A nanobody against a Rhodospirillales ferredoxin domain

The starting design is a nanobody that rests on several loops and a short helical stretch of a (2Fe-2S) ferredoxin domain-containing protein from Rhodospirillales. All structures and binding outcomes here are computed, not measured.

Target sequence: MPEDPPPFFDHHVFVCTNKGGCADEGSKKLAKHMKSQAKAMGLKRVRVNTTGCMGRCKFGPVFAVYPEGVWYSPQDRDDVEEILATHLRDGGRVERLMLPGRKR

Starting nanobody: EVQLVESGGGLVQAGGSLRLSCVASGITIEEHMIAWYRQPPGNERDWVATIVREMTLYADSVKGRFTVSRDNAKNTLYLQMNSLEPEDTATYYCWDNKNRIWGQGTLVTVSS

Predicted complex (target, then binder):
Amino acid sequence: MPEDPPPFFDHHVFVCTNKGGCADEGSKKLAKHMKSQAKAMGLKRVRVNTTGCMGRCKFGPVFAVYPEGVWYSPQDRDDVEEILATHLRDGGRVERLMLPGRKR
Amino acid sequence: EVQLVESGGGLVQAGGSLRLSCVASGITIEEHMIAWYRQPPGNERDWVATIVREMTLYADSVKGRFTVSRDNAKNTLYLQMNSLEPEDTATYYCWDNKNRIWGQGTLVTVSS
């Protein structure tokens, strides 16, 4: 089987900003805050992008972190900062903010 | 006008079982990210479990002992607690993530 190339970033965060959904929940402001704080914290190889709908707008704001595949629903700037520190910097997880996925 | 009301708390002996209820009004509970938290006496609130539609996630400390379920017709979330231990003693709350609303809580006391 072909080997996948390594990812460009250690953490790539996709933020849903779909109008009439996550955008109404303040996702754009939270994404901007995450970008600013990641830079202020000196986090390297972290990328934050805004997207359209990723299929979970009813549970917004939605922040999906890859390559780990962990999806969060932060509600304010403090939640975003906790994701940055606990997950992106320290390698842990903010369990209370995780959107559960399907169990296998 | 969103309201969450917990009930079903009480005194139970270690090893026992208890089922908590969280009745919602002002929302359709199936369409929301709803969580159970607990606050042990003298401590901060701890996350216990989350349900989004049919998907659930549990804190490691309760995995295998606690189960979240939902009755959509009654707009009610349940927390089934089995094999209870004294460290499970806490006030249990439900939380609606979207509206940032807590219930008033229901006290569970697990005696040795």

Residues are numbered sequentially along each chain, not by an antibody scheme. In the binder's CDR2, Thr50, Val52, Arg53, Met55 and Leu57 cover the target's Phe59, Met98 and Pro100 through Arg102. Met33 of CDR1 meets target Leu99, and framework Trp47 lies against target Glu95 and Arg96. From CDR3, Asn97 hydrogen-bonds to target Ser73, and Arg100 to the backbone of target Gln75. Like charges sit close together at binder Arg53 and target Lys58, and at binder Asp60 and target Glu95. Each round modifies the best design so far, called the parent.

Round one changes valine 52 to isoleucine and arginine 100 to serine, and the variant is predicted to underperform the parent badly. No reliable pose emerges. Isoleucine adds bulk where valine meets target Phe59 and Pro100, while serine is probably too short to reach target Gln75. Either could be responsible.

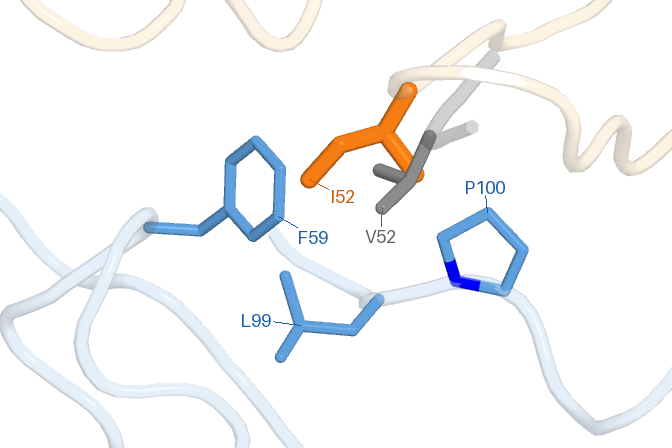
Valine 52 to isoleucine near target Phe59, Leu99 and Pro100, with the old side chain gray, the new one orange and target residues blue. Here and below, any dashes link polar atoms that lie close in one sampled model; the description keeps to bonds found in a majority of the models.

In round two, threonine 56 to methionine with leucine 57 to phenylalanine sharply reduces predicted affinity. The variant cannot be placed with confidence. Both CDR2 side chains grow, although Thr56 only grazes target Pro100 and Lys103, whereas Leu57 rests directly on target Met98.

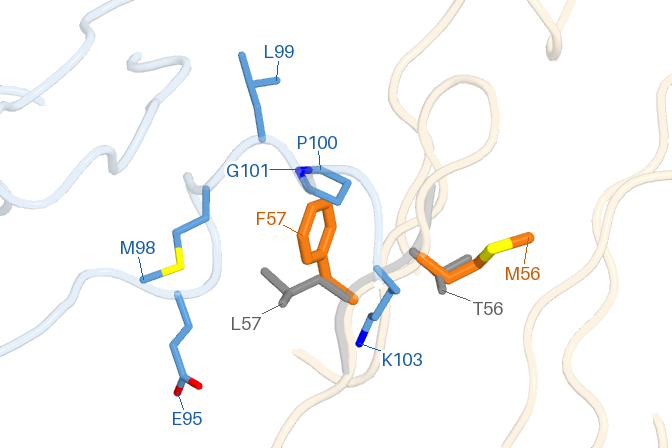
Threonine 56 to methionine and leucine 57 to phenylalanine, overlaid on the parent's pose near target Met98, Pro100 and Lys103.

The binder bearing methionine 55 to tyrosine and arginine 100 to histidine, in round three, is expected to stick far less well than the parent. Its pose is uncertain. A rigid ring may follow target Pro100, Gly101 and Arg102 less readily than flexible methionine, and histidine lacks arginine's reach toward target Gln75.

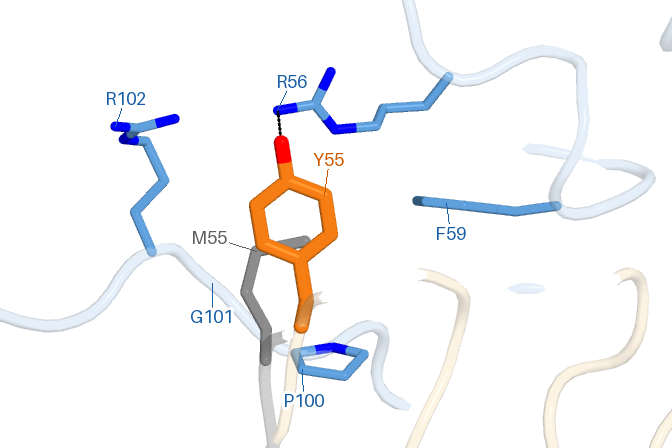
Methionine 55 to tyrosine near target Pro100, Gly101 and Arg102.

Round four makes leucine 57 to phenylalanine alone, which leaves the modelled binder far inferior to the parent. With no dependable pose, crowding near target Met98 is only an inference. Still, this substitution would suffice to explain the loss in round two.

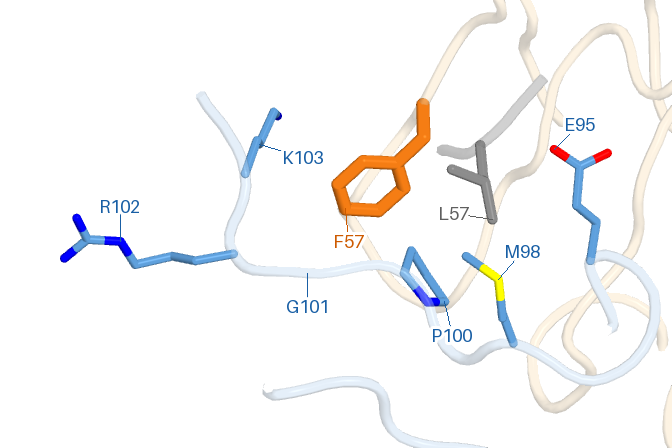
Leucine 57 to phenylalanine near target Glu95 and Met98.

In round five, glutamate 31 to glycine with threonine 56 to leucine is predicted to weaken binding greatly. No convincing complex forms. Glu31 of CDR1 only skirts target Lys58 and Phe59, and Thr56 is equally peripheral, so the contacts do not explain the loss.

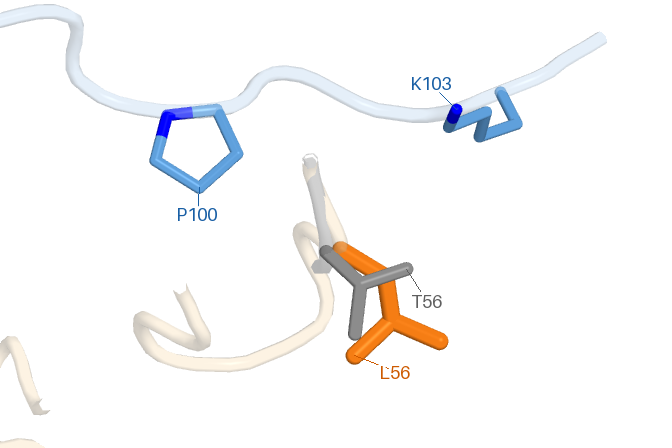
Threonine 56 to leucine, overlaid on the parent's pose near target Pro100 and Lys103.

Round six changes histidine 32 to serine and arginine 53 to glutamate, and the variant is predicted to outperform the parent. Binder position 32, in CDR1, just brushes target Phe59 before and after. At position 53, the positive charge near target Lys58 gives way to a carboxylate that forms a salt bridge with target Arg56, while the side chain keeps Phe59 and adds Pro100.

Nearby, binder Met33 gains target Leu97 and binder Leu57 gains target Glu95. Binder Met55 trades target Gly101 and Arg102 for Leu99, and binder Thr50 leaves target Pro100. Charge complementarity is the likeliest explanation for the improvement, though neither substitution is tested alone. Both pass into the new parent.

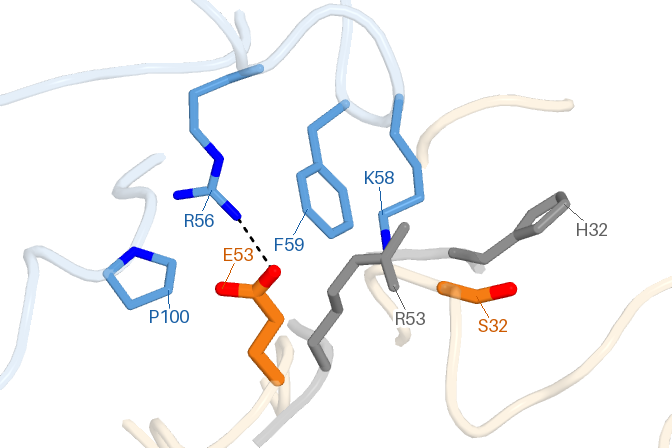
Histidine 32 to serine and arginine 53 to glutamate near target Arg56, Lys58, Phe59 and Pro100.

In round seven, asparagine 97 to arginine reduces predicted affinity. Asparagine hydrogen-bonds to target Ser73 and lies against Gln75, while the longer arginine bonds to the backbone of target Ser73, Arg96 and Leu97. The pose shifts, however, pulling binder Met33 off target Leu97 and binder Glu53 off target Pro100. The new bonds apparently do not repay that displacement.

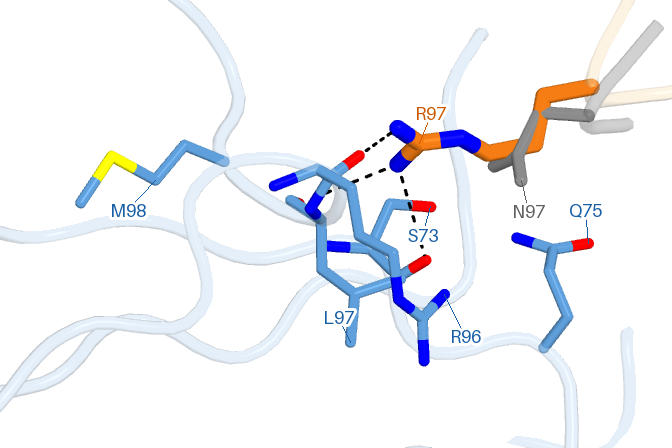
Asparagine 97 to arginine near target Ser73, Gln75, Arg96 and Leu97.

With leucine 57 to phenylalanine and arginine 100 to tyrosine, the binder of round eight is expected to hold the target far more weakly than the parent. Phenylalanine keeps target Glu95 and adds Met98. Tyrosine stays against target Gln75 but loses arginine's hydrogen bond to its backbone, and neighboring CDR3 contacts rearrange. The shares of blame are unknown, but every variant with binder Phe57 has fared badly.

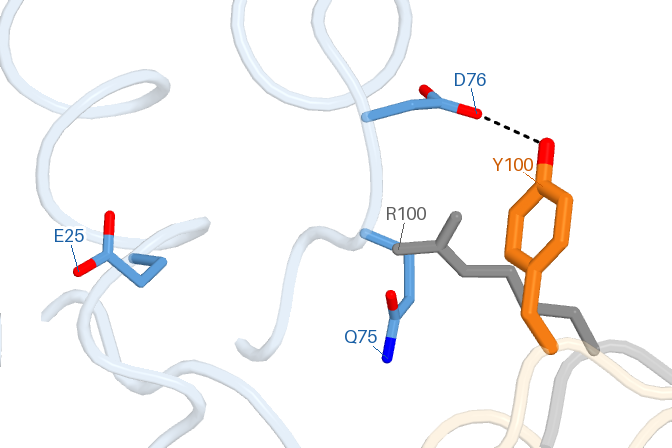
Arginine 100 to tyrosine near target Gln75 and Asp76.

Round nine, glutamate 31 to tyrosine, presumably makes the binder inferior to the parent in affinity. Glutamate lightly touches target Lys58 and Phe59, and tyrosine only Phe59. Such faint contacts explain little, although removing an acid near the lysine may cost some electrostatic attraction.

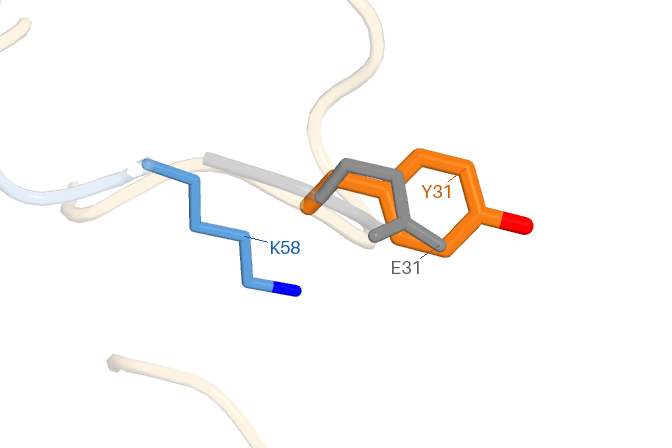
Glutamate 31 to tyrosine near target Lys58.

In round ten, threonine 50 to serine with valine 52 to phenylalanine is predicted to weaken binding severely. No trustworthy pose is found. Thr50 makes only glancing contact with target Arg96, whereas Val52 sits against target Phe59 and Pro100. Both enlargements of position 52 accompany large losses, suggesting limited room, though neither is isolated.

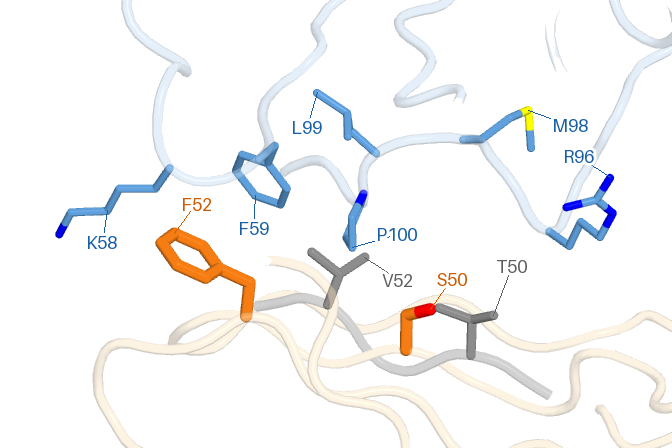
Threonine 50 to serine and valine 52 to phenylalanine near target Phe59, Arg96 and Pro100.

Round eleven changes leucine 57 to threonine, and the variant is predicted to outperform the parent. Leucine merely lies against target Glu95, but threonine hydrogen-bonds to its backbone. Binder Thr50 also gains a bond to the backbone of target Arg96, and framework Lys63 forms a salt bridge with target Glu95. A small polar residue seems to let the binder settle against this helical stretch, consistent with the poor showing of phenylalanine. Thr57 is carried forward.

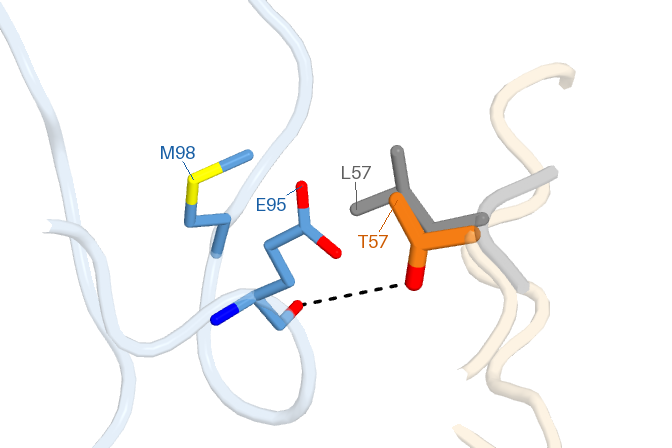
Leucine 57 to threonine near target Glu95 and Met98.

In round twelve, glutamate 31 to threonine with asparagine 97 to glycine lowers predicted affinity. Binder position 31 remains in faint contact with target Lys58 and Phe59. Glycine gives up asparagine's hydrogen bonds to target Ser73 and scarcely reaches Gln75. That is the more visible loss, but removing the acid may also contribute.

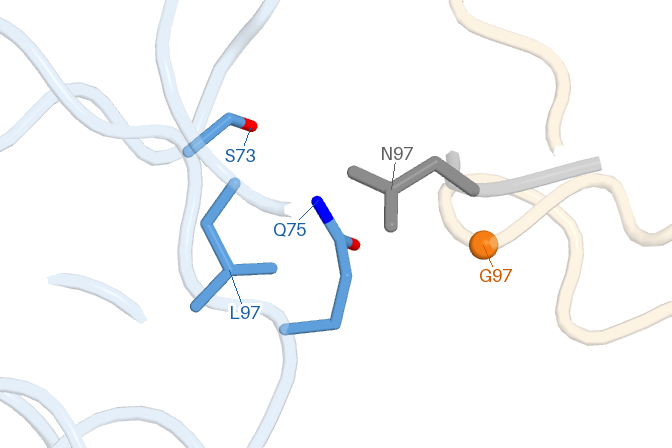
Asparagine 97 to glycine near target Ser73 and Gln75.

The binder of round thirteen, bearing threonine 57 to serine and asparagine 97 to lysine, is expected to stick much less well than the parent. Serine keeps the hydroxyl but not the bond to target Glu95. Lysine bonds to the side chain of target Ser73 but not its backbone. The pose shifts, and binder Thr50 loses its bond to target Arg96. Binder Met33 and Glu53 give up the same contacts as in round seven, suggesting that a long, positive residue at 97 displaces the interface.

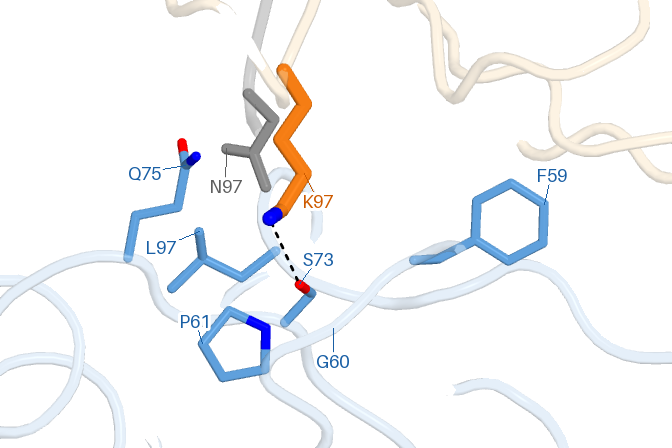
Asparagine 97 to lysine near target Ser73, Gln75 and Leu97.

Round fourteen pairs glutamate 31 to leucine with methionine 33 to tyrosine, leaving the binder far inferior to the parent in computed affinity. Its placement is unresolved. Met33 fits among target Phe59, Leu97 and Leu99, where a stiff, polar-tipped ring may be hard to accommodate. The peripheral acid at binder position 31 is also lost.

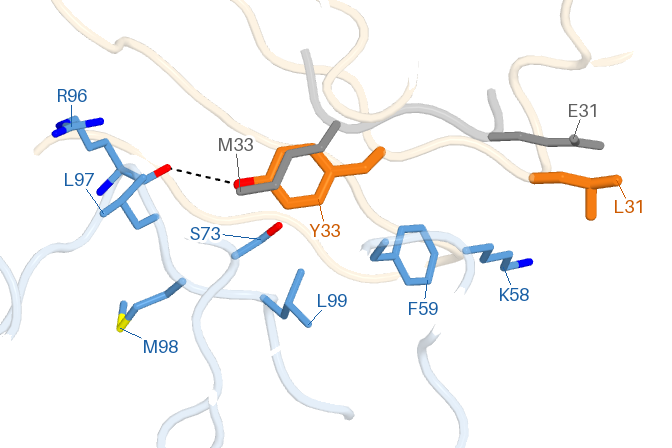
Glutamate 31 to leucine and methionine 33 to tyrosine near target Lys58, Phe59, Leu97 and Leu99.

In round fifteen, threonine 50 to asparagine is predicted to weaken binding. Asparagine keeps the bond to the backbone of target Arg96 and adds packing against that residue. Yet binder Thr57 loses its bond to target Glu95, and binder Asn97 loses one to target Ser73. The larger side chain seems to fit at its neighbors' expense.

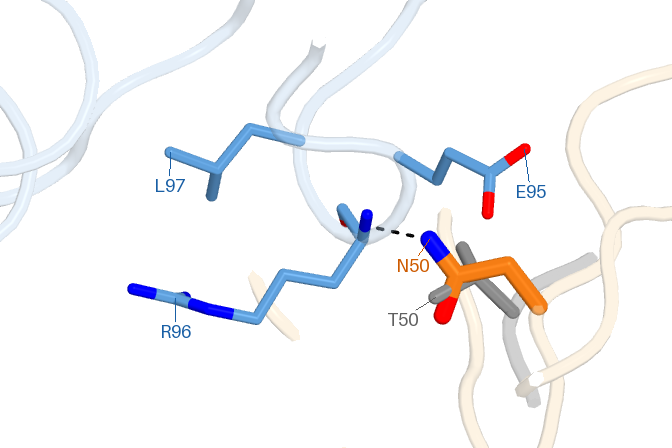
Threonine 50 to asparagine near target Glu95, Arg96 and Leu97.

Round sixteen changes methionine 33 to isoleucine, and the variant is predicted to underperform the parent. Isoleucine retains target Phe59 but misses Leu97 and Leu99. Hydrogen bonds from binder Thr50 to target Arg96 and from binder Asn97 to target Ser73 also lapse, while binder Arg100 gains a salt bridge with target Asp76. This patch appears to need methionine's length and flexibility as well as its hydrophobicity.

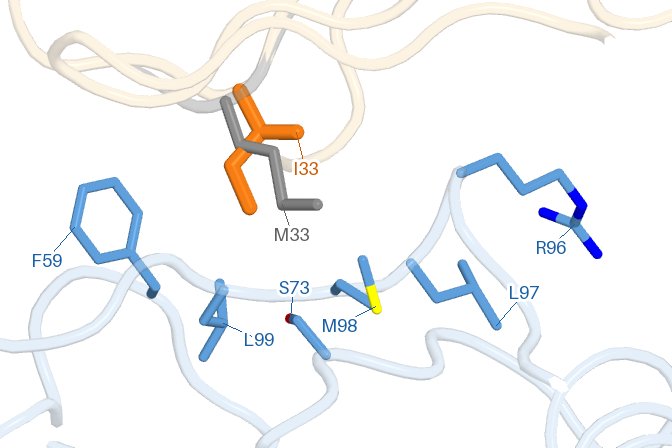
Methionine 33 to isoleucine near target Phe59, Leu97 and Leu99.

In round seventeen, asparagine 97 to histidine with lysine 98 to isoleucine enhances predicted affinity. Histidine preserves the bonds to target Ser73, adds side-chain and backbone bonds to Gln75, and lies against both residues. Next along CDR3, lysine only skims the target around Lys58, whereas isoleucine rests on Lys58 and Phe59 and removes a positive charge from this basic patch. Binder Glu31 gains a backbone bond to target Lys58, though binder Thr50 loses its bond to target Arg96. Either substitution could drive the gain, and both are kept.

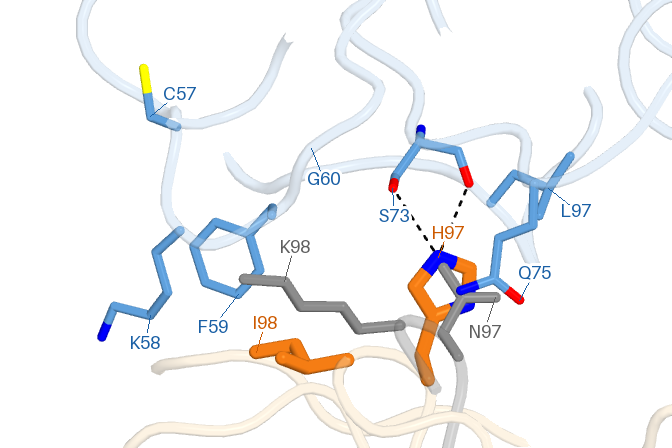
Asparagine 97 to histidine and lysine 98 to isoleucine near target Lys58, Phe59, Ser73 and Gln75.

This variant is the best overall, with a confidently modelled interface and predicted binding far better than that of the start. It carries Ser32, Glu53, Thr57, His97 and Ile98.

Final nanobody: EVQLVESGGGLVQAGGSLRLSCVASGITIEESMIAWYRQPPGNERDWVATIVEEMTTYADSVKGRFTVSRDNAKNTLYLQMNSLEPEDTATYYCWDHINRIWGQGTLVTVSS

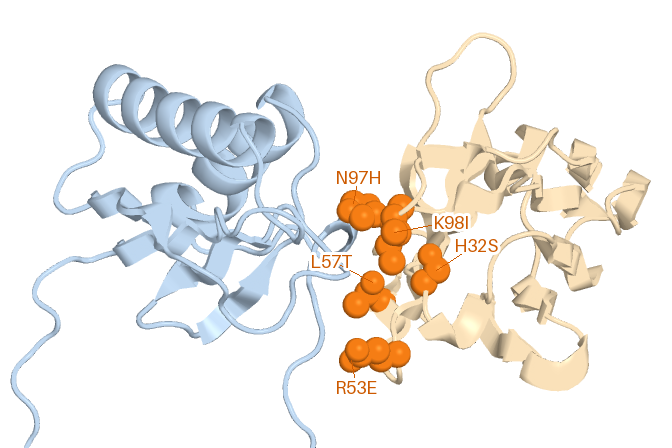
The final complex, with the target pale blue, the binder pale orange and side chains that differ from the start as orange spheres.

The predictions favor a binder that covers the target's hydrophobic Phe59, Leu97, Leu99 and Pro100 with closely fitted aliphatic side chains: flexible methionines at 33 and 55, a compact valine at 52 and isoleucine at 98. Around this core they favor an acid at binder position 53 facing target Arg56, threonine at 57 bonding to the backbone of target Glu95, and a moderately sized hydrogen-bonding residue, such as histidine, at 97 against target Ser73 and Gln75. Framework Trp47 and Lys63 support the interface at target Glu95.

They also favor keeping binder Glu31, Thr50, Thr56 and Arg100, although much of that evidence, like that for positions 52, 55 and 98, comes from paired substitutions. They disfavor phenylalanine at 57, isoleucine at 33 and long basic residues at 97, and more tentatively, extra bulk in the core or positive charge near target Lys58. A new contact seems to help only when the rest of the interface can stay seated.